# A nanobody against a Thermotogota esterase

The target is a lysophospholipase L1-like esterase from Thermotogota.

Target sequence: MNTVVCIGDSITYGRVGVSYFEMLKSEFGGKYRFINSGINGNLSYDVLKRIDGVTSLKPDIAVLLVGTNDVWATYSEKTMKAYIRKNRLPERPSKESYARNFAEILQRLKTASIAHIGVMSLPLITEEPEHILFKRSVEYSELIKKITSQMDLCYIDLNERQRDYLTKNKKSPSSGREVSWEFTLRIIFKHILLRKSWDALSQENGFLLTVDHVHQNSTGAALIKDCASEFLKRL

Starting nanobody, numbered sequentially along the chain: QLQLVESGGGLVQAGGSMRLSCAASGFTGNYIMGWHRQAPGKQRELVAKIYKSTTVYDDSVKGRFTISRDNTKNTVYLQMNSLKVEDTAVYYCAASEIRRGYYDYYWGQGTQVTVSS

Backbone model:
Amino acid sequence: MNTVVCIGDSITYGRVGVSYFEMLKSEFGGKYRFINSGINGNLSYDVLKRIDGVTSLKPDIAVLLVGTNDVWATYSEKTMKAYIRKNRLPERPSKESYARNFAEILQRLKTASIAHIGVMSLPLITEEPEHILFKRSVEYSELIKKITSQMDLCYIDLNERQRDYLTKNKKSPSSGREVSWEFTLRIIFKHILLRKSWDALSQENGFLLTVDHVHQNSTGAALIKDCASEFLKRL
Amino acid sequence: QLQLVESGGGLVQAGGSMRLSCAASGFTGNYIMGWHRQAPGKQRELVAKIYKSTTVYDDSVKGRFTISRDNTKNTVYLQMNSLKVEDTAVYYCAASEIRRGYYDYYWGQGTQVTVSS
């Protein structure tokens, strides 16, 4: 049975929010063995540091989704300093450092004996097209598309898919929703302490795709799963 | 090293009382503490949780059990009153350590509580 490794961060790890990985595993569990290589809080640098450990598992297929934390780090000096400290980063995260780390990750995957490599663009950050994090999630996704194409690897257009969904389904502007780690912390506490489902929390706060601007509700997770599923079906 | 150590279990007659303790060490972030229990052949179920002054109880124990926390000792307590035979289970201390947009869940080894009729 061929092995699929999904490489990424908390969105792939799948404990906060609805797990696209579990949806994908449920759809293909009779055909593929799935390995979850998501690690909470990972930036491209963190994935690069551990990529040899991942390729040593000798997966037949790899699906890569990394960069949401790289974008989030650029939000403010507070977030930048927090990521540098906690992840022991050697430099300030930037589009340039992401490009270097991301290209090296792809090179390591390409030179491993992995038959098929799918490279996802980023899910949206916030659901407000004018928000700087939304714009940067698009900008970094364009960079992913460019680098992936230059290296002759399969680009999976997740960012485009989520943007299309948002455009077709958003009914009114969001108002006053906090964009912060503190907001995410409160969502997690409500889920764990008060036992509210991720979708209930998402609905309470008026999100279409996420529970906290980043982690996915059932709709957002399904779009990620569908993108990965389409890639796997073409193999 | 993150560690949860339960104590206080044992045998008690129905209608009696018992107090469980759980000492926590190595936790550095925000964390929610609580108790779960597992009767033979059943799934582990929530008993109570506490974070700061907020408490949550399963309906089956409301009014009979009280969870409390001593922050100076990093210890959580479960006072169990009016015990019933159906309260017989292994009681597990649990902690959810919440960090930067994610969380991990930790369990103690468990302590047996047996309620005799």
């Amino acid at each position: 049975m061929n092995t699929v490794v999904c490489i990424g961060d908390s969105i792939t790890y799948g404990r906060v929010g609805v797990s696209y990985f579990e949806m994908l595993k449920s759809e293909f569990g009779g055909k593929y063995r799935f390995i979850n290589s998501g690690i909470n809080g990972n930036l491209s640098y963190d994935v690069l540091k551990r990529i040899d450990g991942v390729t040593s598992l000798k997966p037949d297929i790899a699906v890569l989704l990394v960069g949401t934390n790289d974008v989030w780090a650029t939000y403010s000096e507070k977030t930048m300093k927090a990521y540098i400290r906690k992840n022991r980063l050697p430099e300030r995260p930037s589009k340039e450092s992401y490009a270097r780390n991301f290209a090296e990750i792809l090179q390591r995957l390409k030179t491993a004996s992995i038959a098929h490599i799918g490279v996802m663009s980023l899910p949206l950050i916030t659901e407000e097209p004018e928000h700087i994090l939304f714009k940067r999630s698009v900008e970094y996704s364009e960079l992913i598309k460019k680098i992936t194409s230059q290296m002759d690897l399969c680009y999976i257009d997740l960012n485009e898919r989520q943007r299309d969904y948002l455009t077709k389904n958003k009914k009114s502007p969001s108002s006053g929703r906090e964009v912060s780690w503190e907001f995410t912390l409160r969502i997690i506490f409500k889920h764990i302490l008060l036992r509210k489902s991720w979708d209930a929390l998402s609905q309470e706060n008026g999100f279409l795709l996420t529970v906290d601007h980043v982690h996915q509700n059932s709709t957002g997770a399904a779009l990620i799963k569908d993108c990965a599923s389409e890639f796997l079906k073409r193999l | 090293q993150l560690q949860l150590v339960e104590s206080g279990g044992g045998l008690v007659q129905a209608g009696g009382s018992m107090r469980l303790s759980c000492a926590a060490s190595g936790f550095t972030g925000n964390y929610i503490m609580g108790w779960h229990r597992q009767a033979p052949g059943k799934q582990r179920e929530l008993v109570a949780k506490i974070y700061k002054s907020t408490t949550v109880y399963d309906d089956s124990v409301k009014g009979r059990f009280t969870i409390s926390r001593d922050n100076t000792k990093n210890t959580v307590y479960l006072q169990m009153n009016s015990l019933k035979v159906e309260d017989t289970a292994v009681y597990y201390c649990a902690a959810s350590e919440i960090r930067r947009g994610y969380y991990d869940y930790y369990w103690g080894q468990g302590t047996q509580v047996t309620v005799s009729s």

All structures and binding outcomes here are computed predictions, not measurements.

## CDR1 and CDR2 along the target helix

Step 1 is Y51→G, in CDR2. With it in place, predicted binding falls sharply from the starting design, which remains the baseline. The tyrosine lies against F189 on a target helix, and the glycine variant cannot be placed reliably on the target. In this design, losing the aromatic contact, loosening the backbone, or both may be to blame.

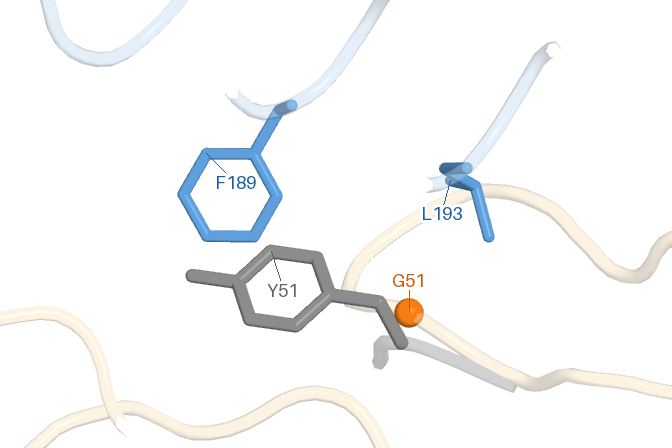
Y51→G overlaid on the baseline pose near target F189 and L193, with the old side chain in gray, the new residue in orange and the target in blue. These views use one predicted model apiece and draw its polar contacts as dashes; the text goes by what most predictions agree on, which may be fewer bonds.

In step 2, I32→W + Y102→H renders the binder far less potent in the model, and the baseline stands. I32 of CDR1 nestles among target F189, I192 and L193, while Y102 of CDR3 rests on target N40. No dependable pose emerges for the variant. Tryptophan may be too bulky for that spot, but its effect cannot be separated from the histidine's.

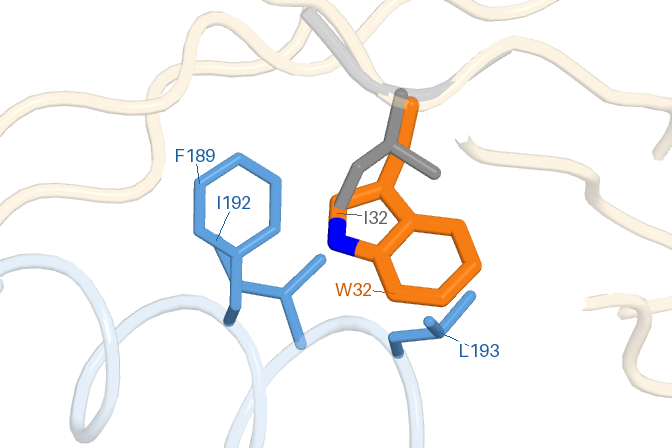
I32→W overlaid on the baseline pose, with target F189, I192 and L193.

When Y51→V + R100→N is introduced in step 3, predicted binding is greatly weakened, and neither edit is kept. The original side chains each meet an aromatic ring, Y51 at target F189 and R100 of CDR3 at target W181. Both replacements are shorter and might not reach, though the modelled complex is too uncertain to tell.

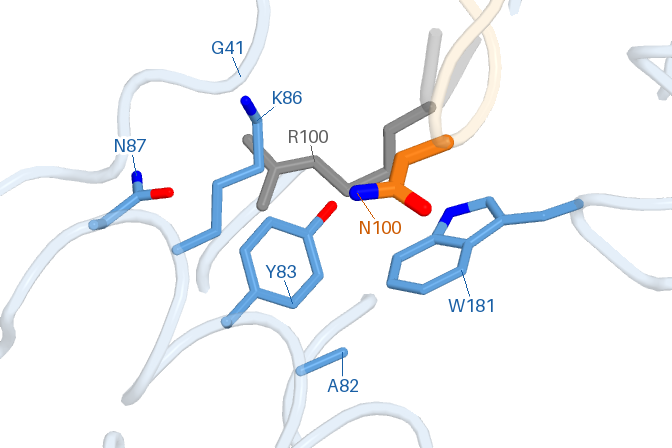
R100→N, with target G41, A82, Y83, K86, N87 and W181.

## The target's R15 loop and the I192 patch

Swapped into the baseline in step 4, Y103→N + D104→T severely impairs predicted binding and is dropped. The binder's Y103 spans target R15 and V16 in a loop and I188, I192 and W198 in helices, and its backbone hydrogen-bonds to R15. Its neighbour D104 forms a salt bridge with the same arginine. The variant has no settled pose, plausibly because it gives up a broad packing surface and a complementary charge together.

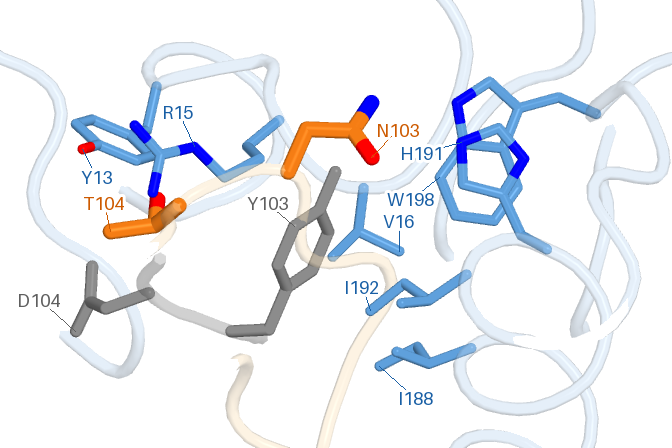
Y103→N + D104→T overlaid on the baseline pose, with target residues including R15, V16, I188, I192 and W198.

Step 5, K49→L + Y51→V, yields a binder expected to grip far less firmly, so the baseline is unchanged. K49 of CDR2 runs along target L193 and hydrogen-bonds to the backbone of target I192. A leucine side chain cannot make that bond, and valine again removes the ring beside target F189. Either loss could matter, and there is no reliable structure to decide between them.

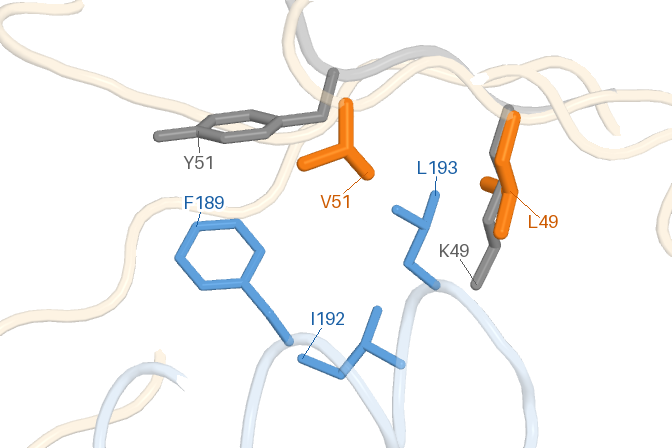
K49→L + Y51→V overlaid on the baseline pose, with target F189, I192 and L193.

With Y102→K + Y103→L in place for step 6, computed binding drops steeply, and the pair is discarded. These CDR3 tyrosines cover target N40 and the patch around target V16, I188 and I192, respectively. Where their replacements would sit is unclear. Leucine stays hydrophobic, but removing both rings while adding a positive charge may be more than the loop tolerates.

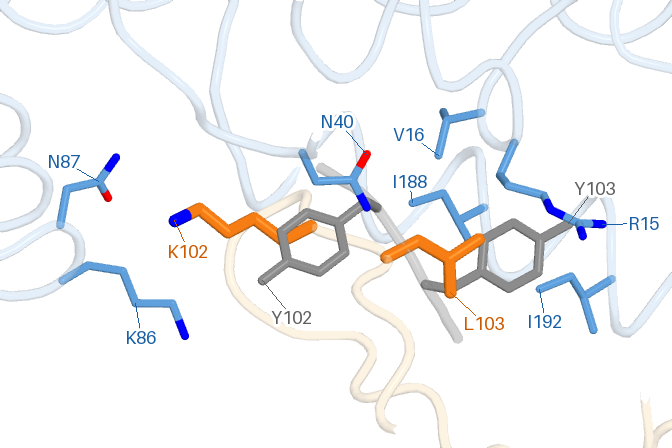
Y102→K + Y103→L, with target residues including R15, V16, N40, I188 and I192.

In step 7, Y105→L renders the binder more potent by prediction, and this becomes the baseline. The position lies in CDR3 at the rim of the interface, where tyrosine and leucine alike only graze target R15. The contacts do not explain the gain.

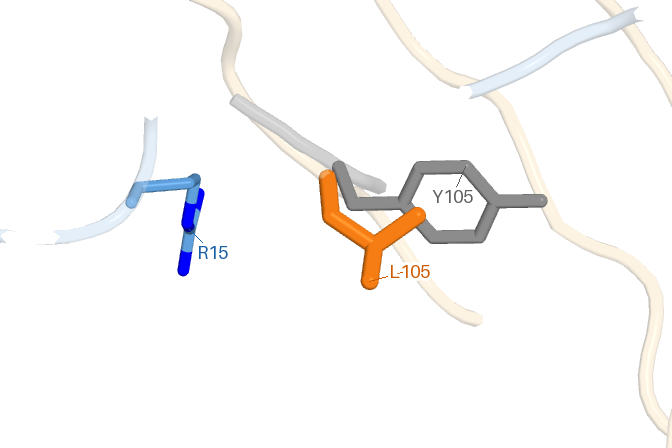
Y105→L beside target R15.

## The helical face from W181 to L193

When I32→L + R100→G enters the baseline in step 8, modelled binding is much weaker, and both edits are set aside. Leucine branches differently from isoleucine and might fit less snugly among target F189, I192 and L193. Glycine removes the side chain lying on target W181 and makes CDR3 more flexible. Without a trustworthy pose, both explanations remain conjecture.

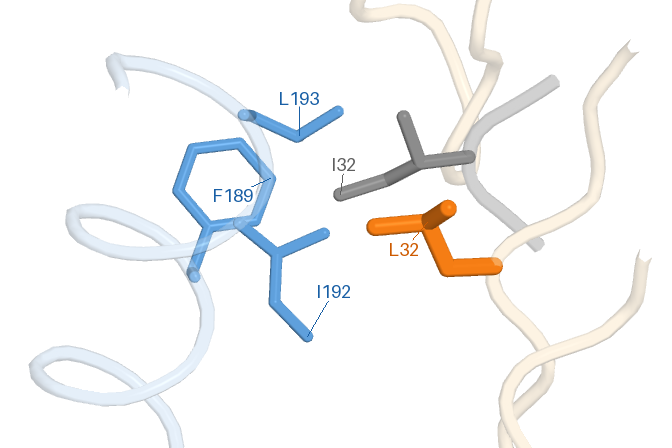
I32→L, with target F189, I192 and L193.

Swapped in at step 9, I98→L + R100→D boosts predicted binding, and both edits carry forward. In CDR3, I98 touches target L185, I188, F189 and I192, whereas L98 keeps only L185 and F189. D100 rests on target W181 as the arginine did. There is thus no obvious gain in packing. Charge may contribute, since target K86 is nearby and should prefer an aspartate to an arginine, but neither edit is tested alone.

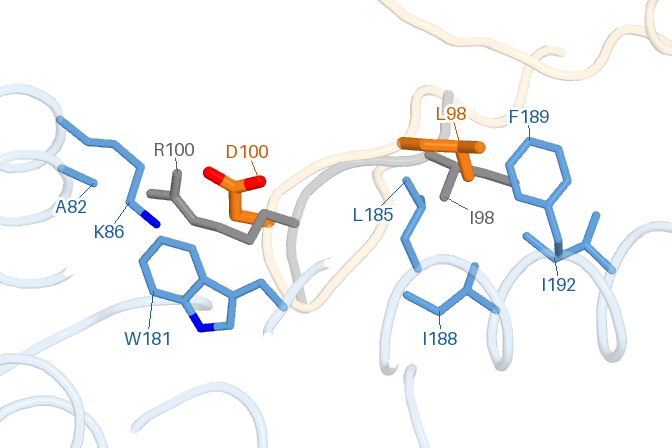
I98→L + R100→D, with target residues including K86, W181, L185, I188, F189 and I192.

Step 10, Y51→G + R99→H, gives a binder predicted to hold the target far less firmly, and it is not retained. Y51 now lies on both F189 and L193 of the target, while R99 of CDR3 merely brushes target L185. The variant's placement is uncertain. The result echoes step 1, although the histidine may share responsibility.

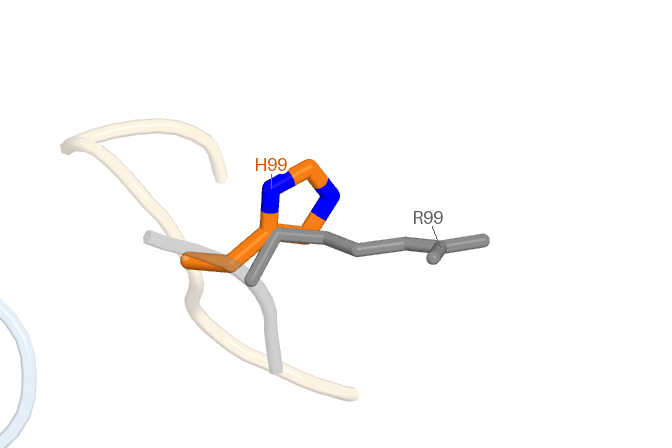
R99→H overlaid on the baseline pose, with no target residue close enough to draw.

## The CDR3 tip and the CDR2 edge

With G101→R + L105→D in place for step 11, predicted binding rises, giving a new baseline. The binder's G101 only skims the target. R101 reaches along target W72, W181 and T184 and hydrogen-bonds to target N69 and Y83. Arginine suits such a site, with a long stem to lie against tryptophans and a polar tip to donate hydrogen bonds.

D105 makes only glancing contact with target R15, which L105 had come to lean on, though its charge is complementary. Elsewhere, binder K49, L98 and D100 pick up packing against target L193, I188 and K86, respectively. The arginine makes the more conspicuous change, but the gain belongs to the pair.

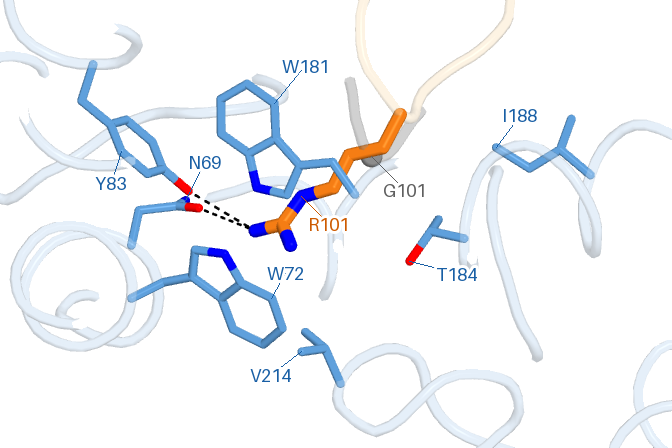
G101→R, with target residues including N69, W72, Y83, W181 and T184.

In step 12, Y51→G + R101→G renders the binder less potent in the model, and the baseline holds. G51 gives up the packing on target F189 and L193, leaving a faint touch on the latter. G101 trades all the arginine's contacts for a backbone hydrogen bond to target H215. Its neighbours suffer too: D100 leaves target K86, and Y102 loses its packing on target S10 and its hydrogen bond to the backbone of target G41. The whole CDR3 tip seems less well seated.

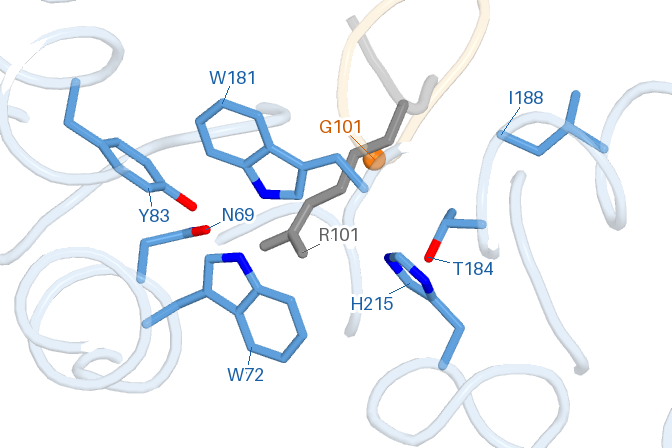
R101→G, with target residues including N69, W72, Y83, W181, T184 and H215.

When Y51→G + K52→G is introduced in step 13, predicted binding improves, and both glycines join the baseline. The contacts do not account for this. G51 scarcely reaches target F189 and L193, and position 52 has no steady contact before or after. Binder L98 also loses target L185, and binder D104 loses a hydrogen bond to target Y13.

Perhaps adjacent glycines let CDR2 relax, or perhaps the tyrosine becomes dispensable once CDR3 is anchored by R101, which every earlier variant at position 51 lacked. Either way, an edit that is very costly in one background can be part of a gain in another.

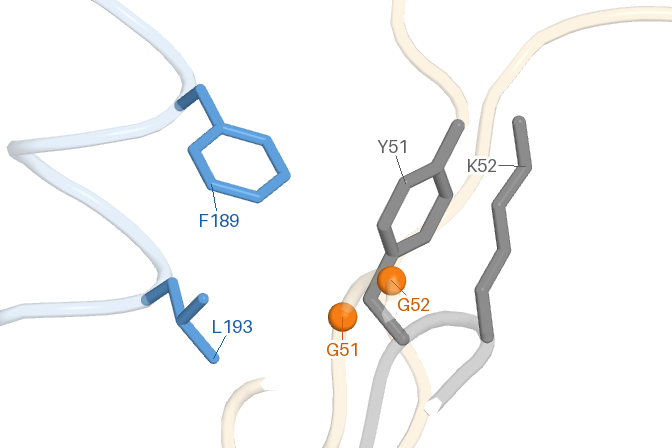
Y51→G + K52→G, with target F189 and L193.

## CDR3 between target K86 and R15

Swapped into the baseline in step 14, R101→I + D105→E impairs predicted binding and is not kept. I101 still lies on target W181 and T184, but it loses W72 and the hydrogen bonds to N69 and Y83. In this baseline, D105 forms a salt bridge with target R15, whereas E105 hardly meets it despite having the same charge. Binder D100 also slips off target W181. Lost polar contacts at either edited position could explain the decline.

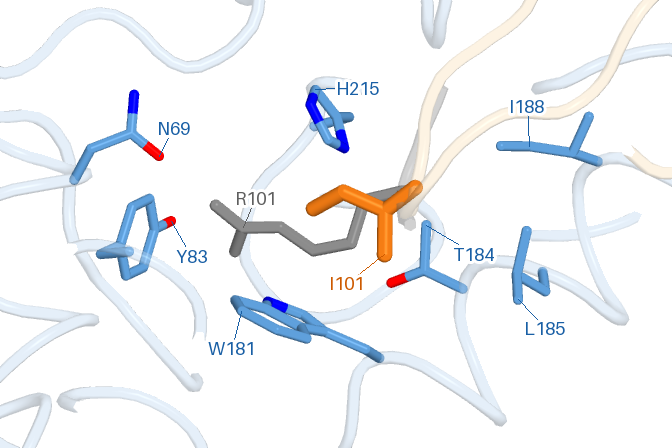
R101→I, with target residues including N69, Y83, W181 and T184.

Step 15, L98→N + D100→Y, yields a binder computed to grip far less firmly, and the baseline stays. L98 sits against target I188 and F189, while D100 lies on target W181 and K86 and forms a salt bridge with the lysine. The variant has no convincing pose. Putting a polar amide on a greasy patch is probably costly, as is replacing a paired charge with a bulky neutral ring.

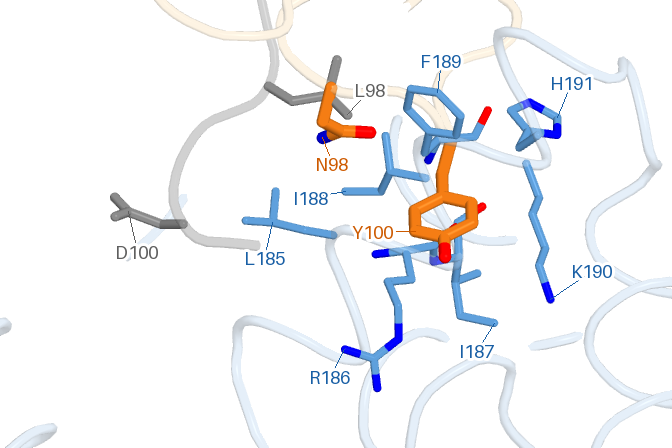
L98→N + D100→Y overlaid on the baseline pose, with target L185 through H191.

With R101→M + Y103→V in place for step 16, predicted binding falls, and the edits are dropped. Methionine keeps the packing on target W72, W181 and T184 and adds V214 and H215, but lacks the arginine's hydrogen bonds. Valine touches the same target residues as the tyrosine (R15, V16, I188 and I192) with a smaller side chain. Binder Y102 switches its hydrogen bond from target G41 to N69, and binder K49 comes off target L193. Packing alone may not replace arginine at position 101, though the valine could also contribute.

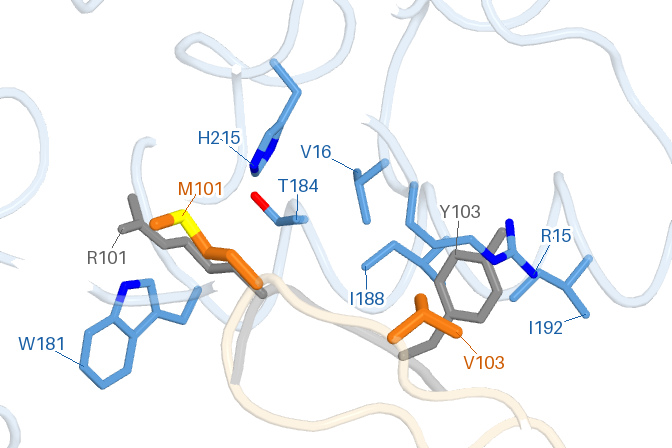
R101→M + Y103→V, with target R15, V16, W181, T184, I188, I192 and H215.

## The whole interface

The best design overall comes from step 13 and is predicted to bind far better than the start. It carries Y51→G + K52→G + I98→L + R100→D + G101→R + Y105→D.

Final sequence: QLQLVESGGGLVQAGGSMRLSCAASGFTGNYIMGWHRQAPGKQRELVAKIGGSTTVYDDSVKGRFTISRDNTKNTVYLQMNSLKVEDTAVYYCAASELRDRYYDDYWGQGTQVTVSS

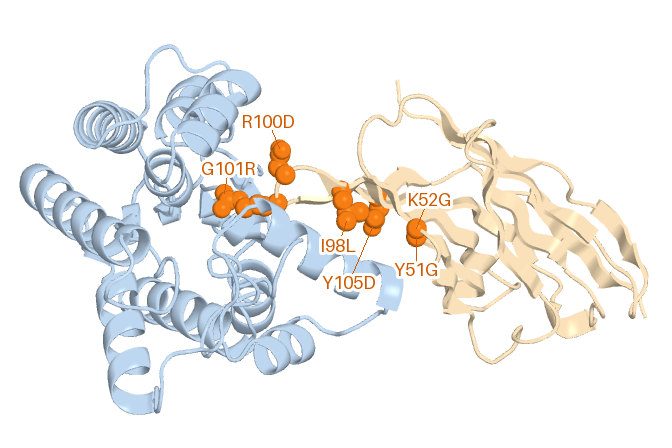
The final complex, with the target in pale blue, the binder in pale orange and the side chains that differ from the start as orange spheres.

The predictions favor a binder that covers the target's hydrophobic helical patch of I188, F189, I192 and L193. Aliphatic side chains at binder positions 32 and 98 and the ring of Y103 do much of this, supported by T54, V56 and S96. Binder K49 adds a hydrogen bond to the helix backbone, and framework L46 rests on target R195.

Beside that patch, they favor a CDR3 with well-matched polar groups. Arginine at 101 combines packing on target W72 and W181 with hydrogen bonds to target N69 and Y83. Tyrosine at 102 meets target S10, N40 and G41, and aspartates at 100 and 105 pair with target K86 and R15.

The changes to avoid, on these predictions, are glycine or a purely hydrophobic residue at 101, a polar residue at 98, a reshaped side chain at 32, and loss of K49, the tyrosines at 102 and 103, or either of those salt bridges. Most of this evidence comes from paired edits, so individual preferences are inferred. Position 51 depends on context: giving up its tyrosine is favored only in the design that also has G52 and the remodelled CDR3.